Editing a minibinder against a HEPN domain-containing protein

The target was a HEPN domain-containing protein from Myxococcota, or possibly one domain of it: MGTGGEHWLWRLSARDWLAAAENELKQGRSNLGARRTAVTFARRAAGMALNGALVAQADQGWASSRCETAWGRSYMDHLRTLADAADGSVEAREPFAEDDCLRCRELLAIPVMPPQGLVQLSAGRDQAASRALELAELIVHACAARIQP

The starting design was a 64-residue minibinder: RRLSRRDRERVPEFAEAIAEAFAAGADDEAEEDGDLSEDDIERLIRNRTEDATRSFPEYLRSQQ

Backbone model:
Amino acid sequence: MGTGGEHWLWRLSARDWLAAAENELKQGRSNLGARRTAVTFARRAAGMALNGALVAQADQGWASSRCETAWGRSYMDHLRTLADAADGSVEAREPFAEDDCLRCRELLAIPVMPPQGLVQLSAGRDQAASRALELAELIVHACAARIQP
Amino acid sequence: RRLSRRDRERVPEFAEAIAEAFAAGADDEAEEDGDLSEDDIERLIRNRTEDATRSFPEYLRSQQ
């Protein structure tokens, strides 16, 4: 609905937020040789999809104020909140399963910077970058299940 | 196939919302990443906004 029309969350529909997430995933997959870039795309993809999941929760009975505040403002806040929820109650994880929250935690734990002195690893693609994108894909998929049932 | 006028008008709104969402996390990324400057973050956001502007029309067409 348009009750939070000036708030950042309601600027896009749930499906548009999901489209943003999918676009970030595509960019991340094109940058697997550059860890910082790929991990950042992964974080942003997950966060955009989580915005979409919040918008979708309004149709599931969450008040607008709850959607606007539940996981903070930024994509990093979203990931941190759900990562912490992995150890929390079922209510803290809502609407996600524990595994989805653990994926947010693992994504946050992936180091953004490569080991000192190895800023341009190229040949076999960065394993951490690949893992970050895999986690982001799973998180986006969980959000898509809420947005595109 | 051509996008409707309504869908074409959504492209800049989409790009702007994306840019705002990325800006909201910029401080957290700078803190997490160490050496990223505000200029580096702004450049990354600008590049993503431009890419979204190019790619969103194709996405809308694929949703038929």

All structures and binding changes described here are computational predictions, unconfirmed by measurement.

Round 1 made three edits in the binder's first helix, A17V, A21F and D33Y, and predicted binding improved greatly. Ala21 had touched the target's Trp17 and Met48; Phe21 kept both and reached Trp8, Arg44, Gly47 and Tyr75, apparently filling a largely hydrophobic pocket too big for a methyl group. Val17 retained the target's Arg11 and Leu12 and added Trp17. Tyr33 gave up the aspartate's salt bridges to the target's Arg36 and Arg43, instead lying against Arg36 and hydrogen-bonding to Thr40. The gain could not be divided among the edits, and all three were carried forward as the parent, the best design so far.

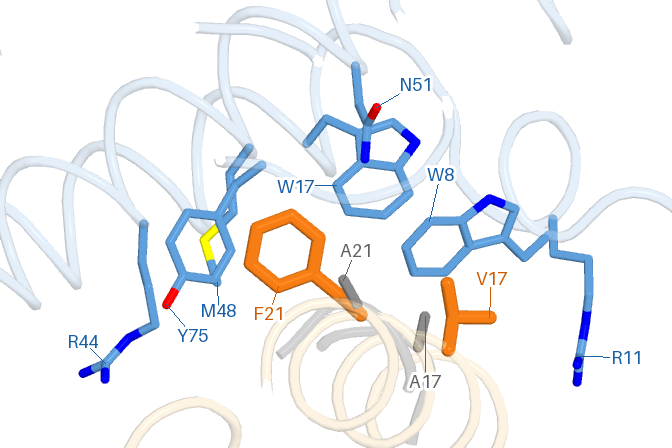
A21F and A17V are shown among the target's Trp8, Trp17, Met48 and Tyr75, with old side chains in gray, new ones in orange and target residues in blue. Dashes in these pictures mark polar contacts in a single prediction; the text follows the consensus of the predictions, so the two can differ.

Round 2 tried F21W, D28Q and D51K. Predicted binding was sharply reduced, and the variant could not be placed reliably on the target. Tryptophan may have been too bulky for the space Phe21 occupied, while glutamine removed the charge that had paired Asp28 with the target's Arg80. Asp51, in the binder's second helix, had only grazed the target's Asn23. The parent was kept.

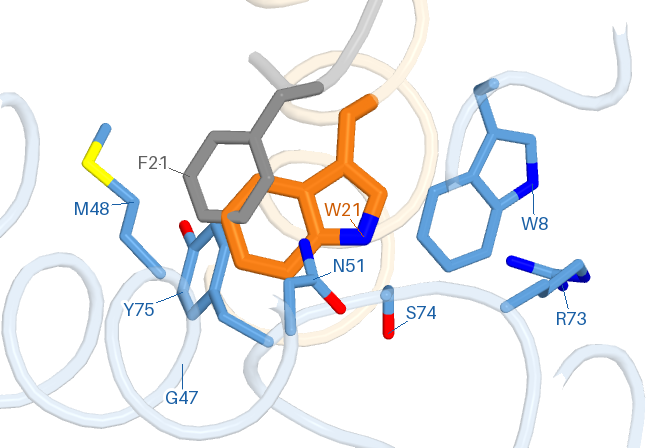
F21W is shown with the target's Trp8, Gly47, Met48 and Tyr75.

With I18T, F21H and E29F in round 3, predicted binding was greatly reduced, and the parent stood. No dependable pose emerged, so only the old contacts offered clues. Histidine put a smaller, polar ring in place of Phe21, and threonine added polarity near the target's Leu12, Trp17 and Met48. Phe29 could reproduce neither the glutamate's salt bridge to the target's Arg44 nor its hydrogen bond to Tyr75.

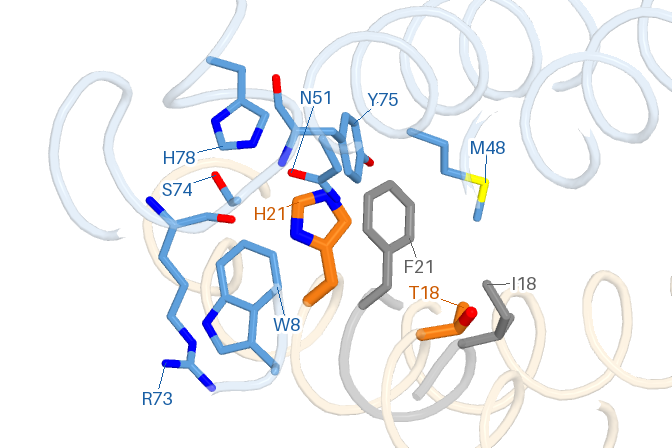
F21H and I18T are shown with the target's Trp8, Met48, Asn51 and Tyr75.

Round 4 made the single edit F22E, which strongly reduced predicted binding and was dropped. Phe22, in the first helix, had rested against the target's Arg44 and Met48, and without it the binder's placement became uncertain. A ring can cover both a methionine and the aliphatic stem of an arginine, which a carboxylate probably could not do.

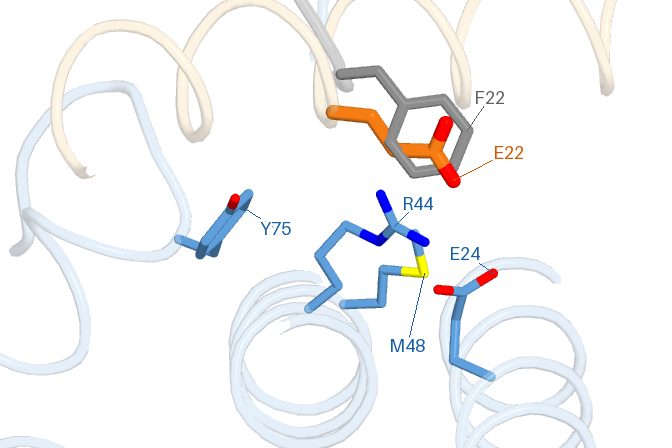
F22E is shown beside the target's Glu24, Arg44, Met48 and Tyr75.

In round 5, E20G left predicted binding much reduced. The binder's Glu20 had leaned on the target's Trp8 and formed a salt bridge with Arg73, whereas glycine made no lasting contact. Glycine also tends to loosen a helix, a plausible extra cost right beside the binder's Phe21, whose contacts shifted. Glu20 stayed.

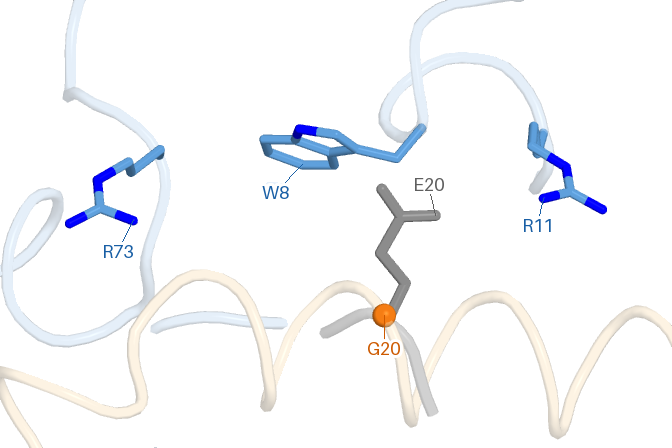
E20G is shown with the target's Trp8, Arg11 and Arg73.

Round 6 placed T49V in the second helix, and predicted binding was reduced by a wide margin. Neither threonine nor valine had a steady contact with the target. Elsewhere, Glu20 left the target's Trp8, and Phe21 exchanged the target's Arg44 for Asn51, Ser74 and His78. The effect may have been indirect, but the contacts did not explain its size. The edit was discarded.

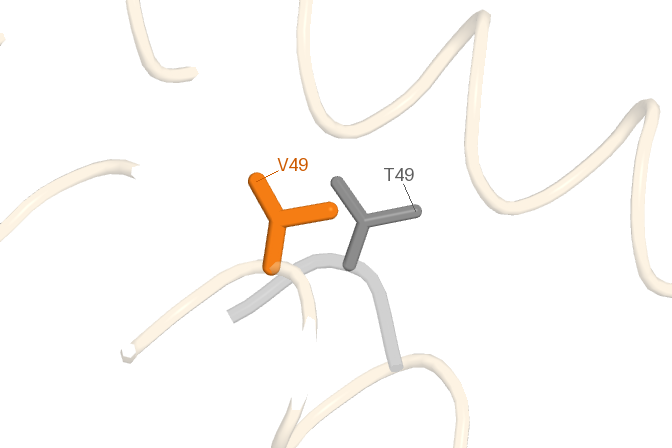
T49V is shown with no target residue close enough to draw.

Round 7 introduced I18M in the first helix, and predicted binding improved. Ile18 had only brushed the target's Leu12, Trp17, Ala20 and Met48, while Met18 settled against Trp17 and Ala20. Methionine is longer and more flexible than the β-branched isoleucine, which probably let it reach this nonpolar patch. The variant became the parent.

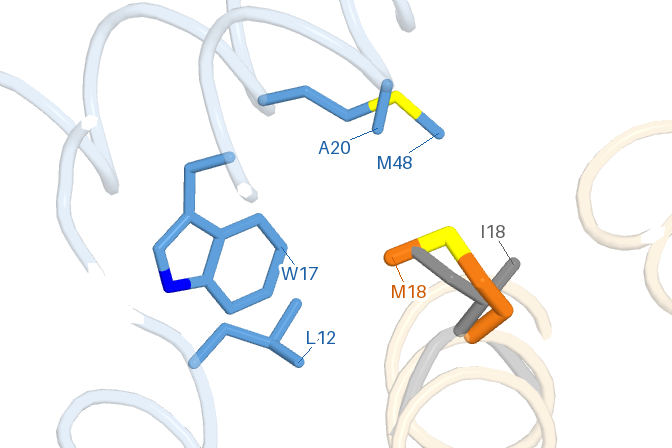
I18M is shown among the target's Leu12, Trp17, Ala20 and Met48.

Round 8 applied F22E to this new parent, and predicted binding was greatly reduced. This time there was a pose to inspect, in which Glu22 formed a salt bridge with the target's Arg44 but lost the ring's packing against Arg44 and Met48. The charge pair was apparently a poor exchange for buried nonpolar surface, and Phe22 was retained.

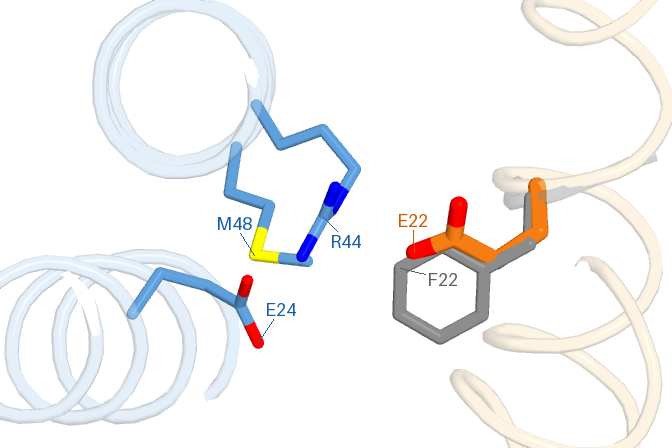
F22E is shown with the target's Glu24, Arg44 and Met48.

E16F, D28T and Y33W came together in round 9 and reduced predicted binding substantially. Phe16 lay against the target's Arg11 where the glutamate had made a salt bridge. Thr28 still touched the target's Met76 but lost the aspartate's hydrogen bond to Ser74 and salt bridge to Arg80. Trp33 kept the target's Arg36 while losing Val112 and the hydrogen bond to Thr40. Each edit thus gave up a polar interaction, and any could have contributed. None was kept.

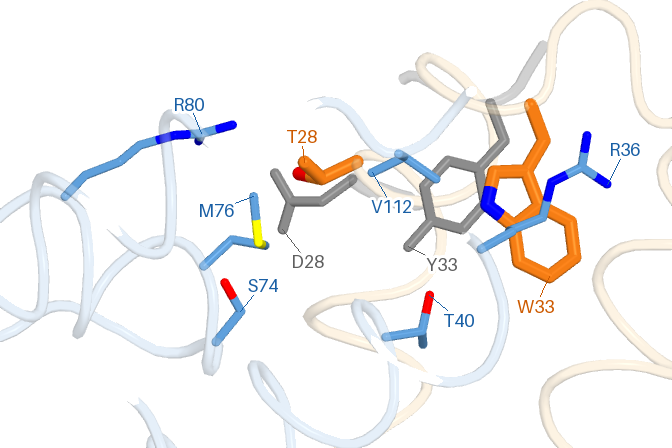
D28T and Y33W are shown with the target's Arg36, Thr40, Ser74, Met76, Arg80 and Val112.

Round 10 combined E32G, L36F and D51N, with predicted binding essentially unchanged. Gly32 lost the glutamate's salt bridge to the target's Arg43. Phe36, in the binder's loop, found no steady partner, and Asn51 only skimmed the target's Asn23 and Gln27. The binder's Asp28 and Tyr33 lost hydrogen bonds, while its Glu29 gained a salt bridge to the target's Arg44. Either the edited positions mattered little or the changes offset one another, and the parent remained.

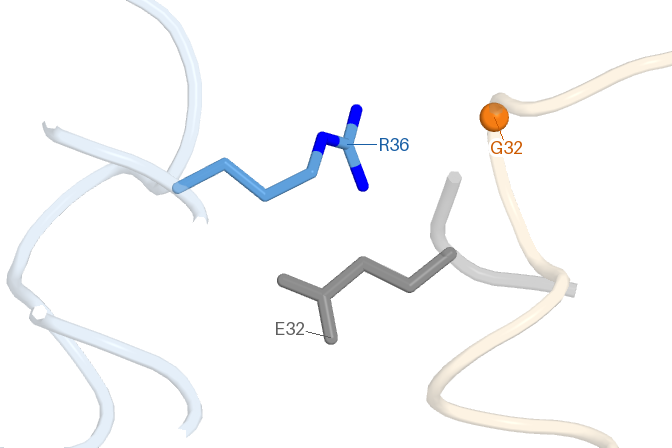
E32G is shown near the target's Arg36, with the old binder laid onto the new pose.

After D35S in round 11, predicted binding was about the same. Asp35, in the binder's loop, had paired with the target's Arg36, and serine made no persistent contact. A salt bridge from a flexible loop often contributes little because water competes for both charges, which may have been the case here. The parent kept Asp35.

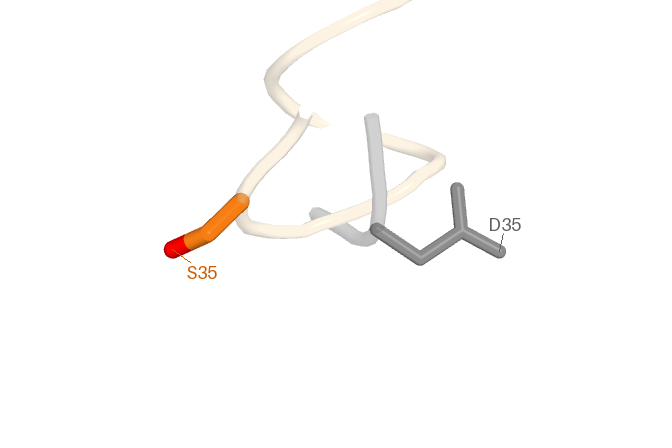
D35S is shown with the old binder laid onto the new pose and no target residue near enough to draw.

Round 12 paired M18D with G25Y. Predicted binding was severely reduced, with no trustworthy pose, and both edits were dropped. Aspartate brought a charge to where Met18 had covered the target's Trp17 and Ala20. Gly25, in the first helix, had lain just within reach of the target's Ser74 and Tyr75, perhaps leaving too little room for a tyrosine. Either change could have disrupted the fit.

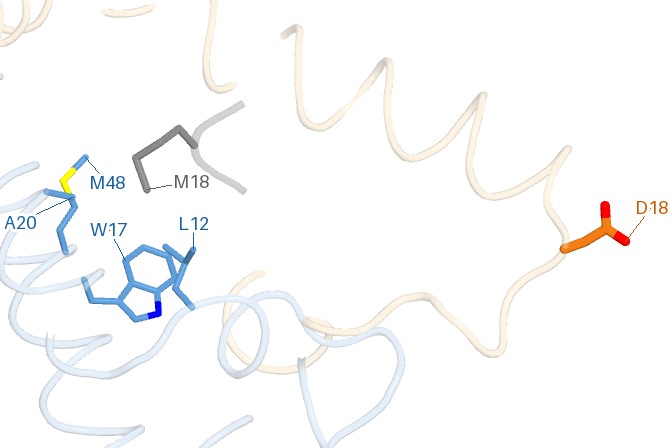
M18D is shown with the target's Leu12, Trp17, Ala20 and Met48, the variant laid onto the earlier design's pose.

Round 13 paired G25A with A52N. Predicted binding improved, and both edits entered the parent. Ala25 set its methyl group against the target's Tyr75, and alanine also favors a helix more than glycine does. In the second helix, Ala52 had scarcely reached the target's Asn23, whereas Asn52 hydrogen-bonded to Asn23 and Glu24. The binder's Asp28 gained a hydrogen bond to the backbone of the target's Met76, though Phe21 lost some packing. Both edits looked useful, but neither was tested alone.

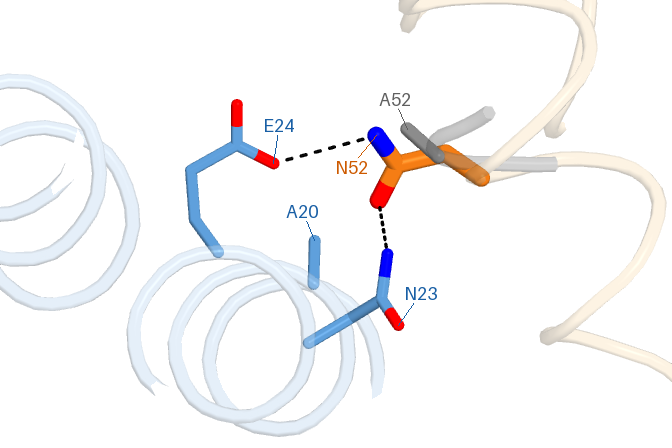
A52N is shown beside the target's Ala20, Asn23 and Glu24.

In round 14, E20G and E32I greatly reduced predicted binding, leaving no reliable model of the complex. Glu20 had contacted the target's Trp8 and bridged to Arg11 and Arg73, and Glu32 had paired with the target's Arg43. Since E20G had been costly alone, it may have sufficed here, and the isoleucine's share was unknown. The parent was retained.

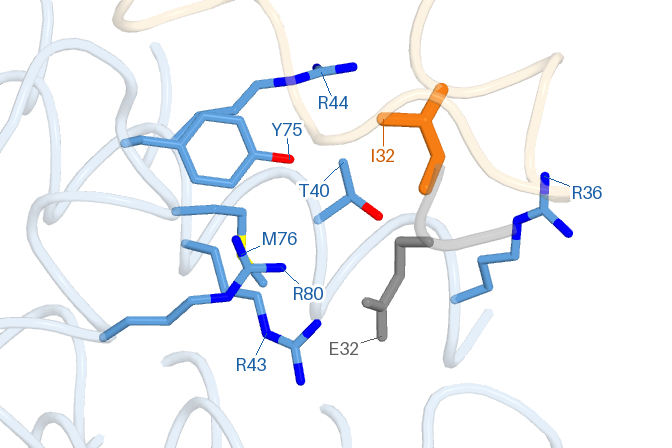
E32I is shown near the target's Arg36, Thr40 and Arg43, the variant laid onto the earlier design's pose.

Round 15 brought together F22E, E32I and T49V, and predicted binding was reduced. Glu22 again traded ring packing for a salt bridge to the target's Arg44. Ile32 lost the bridge to the target's Arg43 but lay against Arg36, with a backbone hydrogen bond to it, and Val49 had no steady target contact. The loss was milder than F22E or T49V had caused alone in earlier parents, for reasons the contacts left unclear. The edits were not kept.

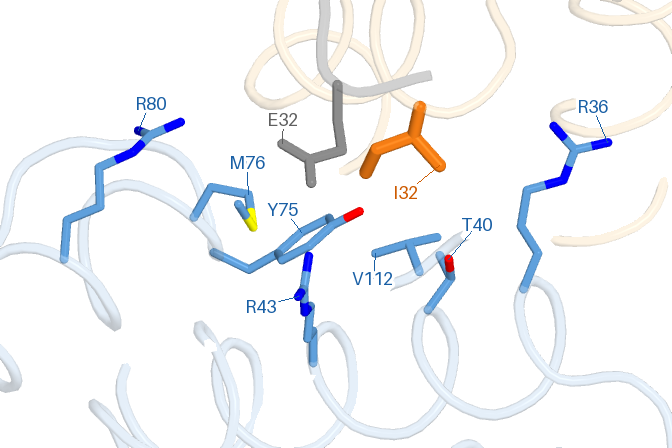
E32I is shown with the target's Arg36, Thr40, Arg43 and Val112.

Round 16 made F22E, E32I and R43E, the last at the binder's own Arg43 in the second helix. Predicted binding was heavily reduced, so the parent stood. Glu22 and Ile32 made the same contacts as in the previous round, and binder position 43 had no steady target partner before or after. Losing Phe22 was a likely cause, although the charge reversal might also have affected the binder's own fold.

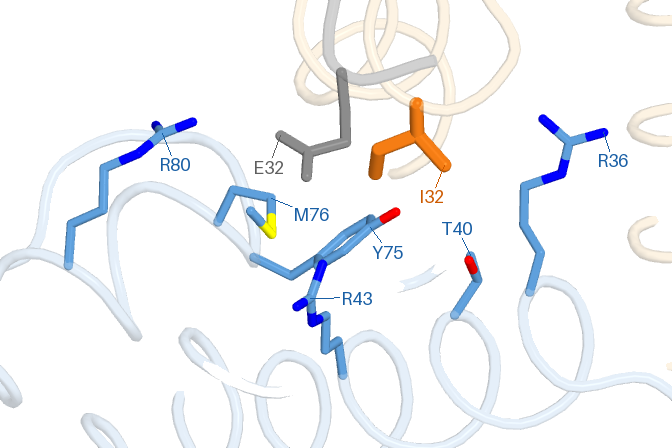
E32I is shown among the target's Arg36, Arg43, Met76 and Arg80.

A19R and E32I followed in round 17, and predicted binding was reduced considerably. Binder position 19 made no lasting target contact as either residue, while Ile32 exchanged the salt bridge to the target's Arg43 for packing against Arg36 and Val112. The binder's Glu20 also lost its bridges to the target's Arg11 and Arg73. The new arginine next door may have competed for that carboxylate, but the two edits were not separated. Both were discarded.

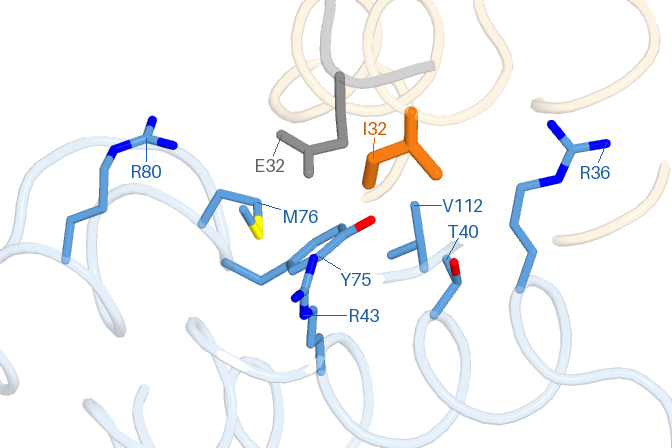
E32I is shown beside the target's Arg36, Arg43, Tyr75 and Val112.

Round 18 tried D7E and I45A, one in each helix, and predicted binding was greatly reduced. Neither position steadily touched the target before or after, yet the binder's Phe21 and Ala24 both lost the target's Trp8, and Glu20 lost its bridge to the target's Arg73. Trimming Ile45 might have weakened the packing between the binder's helices, though the contacts could not establish this. The parent stayed.

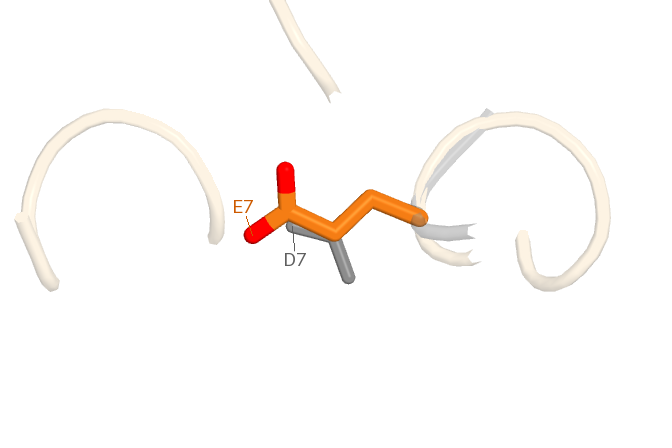
D7E is shown with no target residue within drawing distance.

Round 19 made E16Q in the first helix and left predicted binding effectively unchanged. The salt bridge from Glu16 to the target's Arg11 became a hydrogen bond from Gln16. A neutral polar partner seemed sufficient, perhaps because the binder's Glu13 and Glu20 also paired with that arginine. The edit was not adopted.

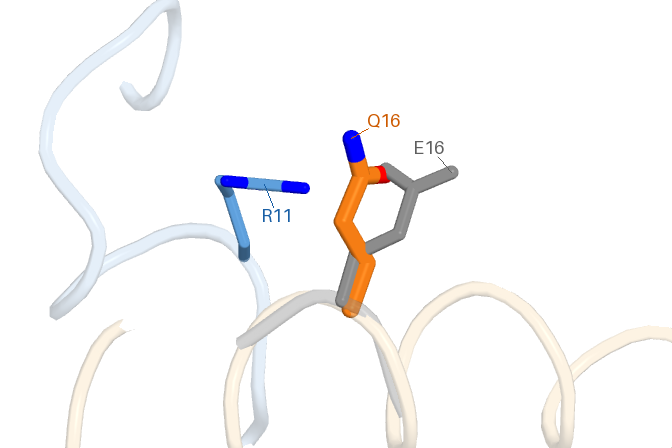
E16Q is shown with the target's Arg11.

The best design overall came from round 13, with predicted binding greatly improved over the start. It carried A17V, I18M, A21F, G25A, D33Y and A52N: RRLSRRDRERVPEFAEVMAEFFAAAADDEAEEYGDLSEDDIERLIRNRTEDNTRSFPEYLRSQQ

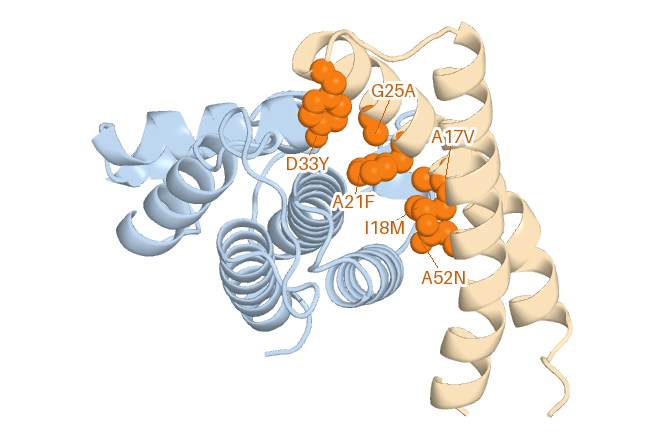
The whole final complex is shown with the target in pale blue, the binder in pale orange and side chains that differ from the start as orange spheres.

Taken together, the predictions favored a binder whose first helix laid a nonpolar face across the target's Trp8, Leu12, Trp17, Ala20, Met48 and Tyr75. That meant phenylalanines at binder positions 21 and 22, valine at 17, a flexible methionine at 18 and a small alanine at 25. Single edits supported Met18 and Phe22, while the evidence for the others came from combinations.

Around that face, the predictions favored polar side chains matched to their partners: Glu20 for the target's Arg11 and Arg73, Asp28 for its Ser74 and Met76 backbone, Glu29 for its Arg44 and Tyr75, Tyr33 for its Thr40, and Asn52 for its Asn23 and Glu24. The negative charges at binder positions 16 and 35 appeared individually dispensable, as did that at 32 in one combination.

The predictions disfavored glutamate at binder position 22, even when it gained a salt bridge, and glycine at 20. Variants containing aspartate at 18, tryptophan or histidine at 21, tyrosine at 25 or isoleucine at 32 also fared poorly, though always alongside other edits. They also favored keeping the binder's Thr49, and possibly Ile45, although neither made a steady contact with the target.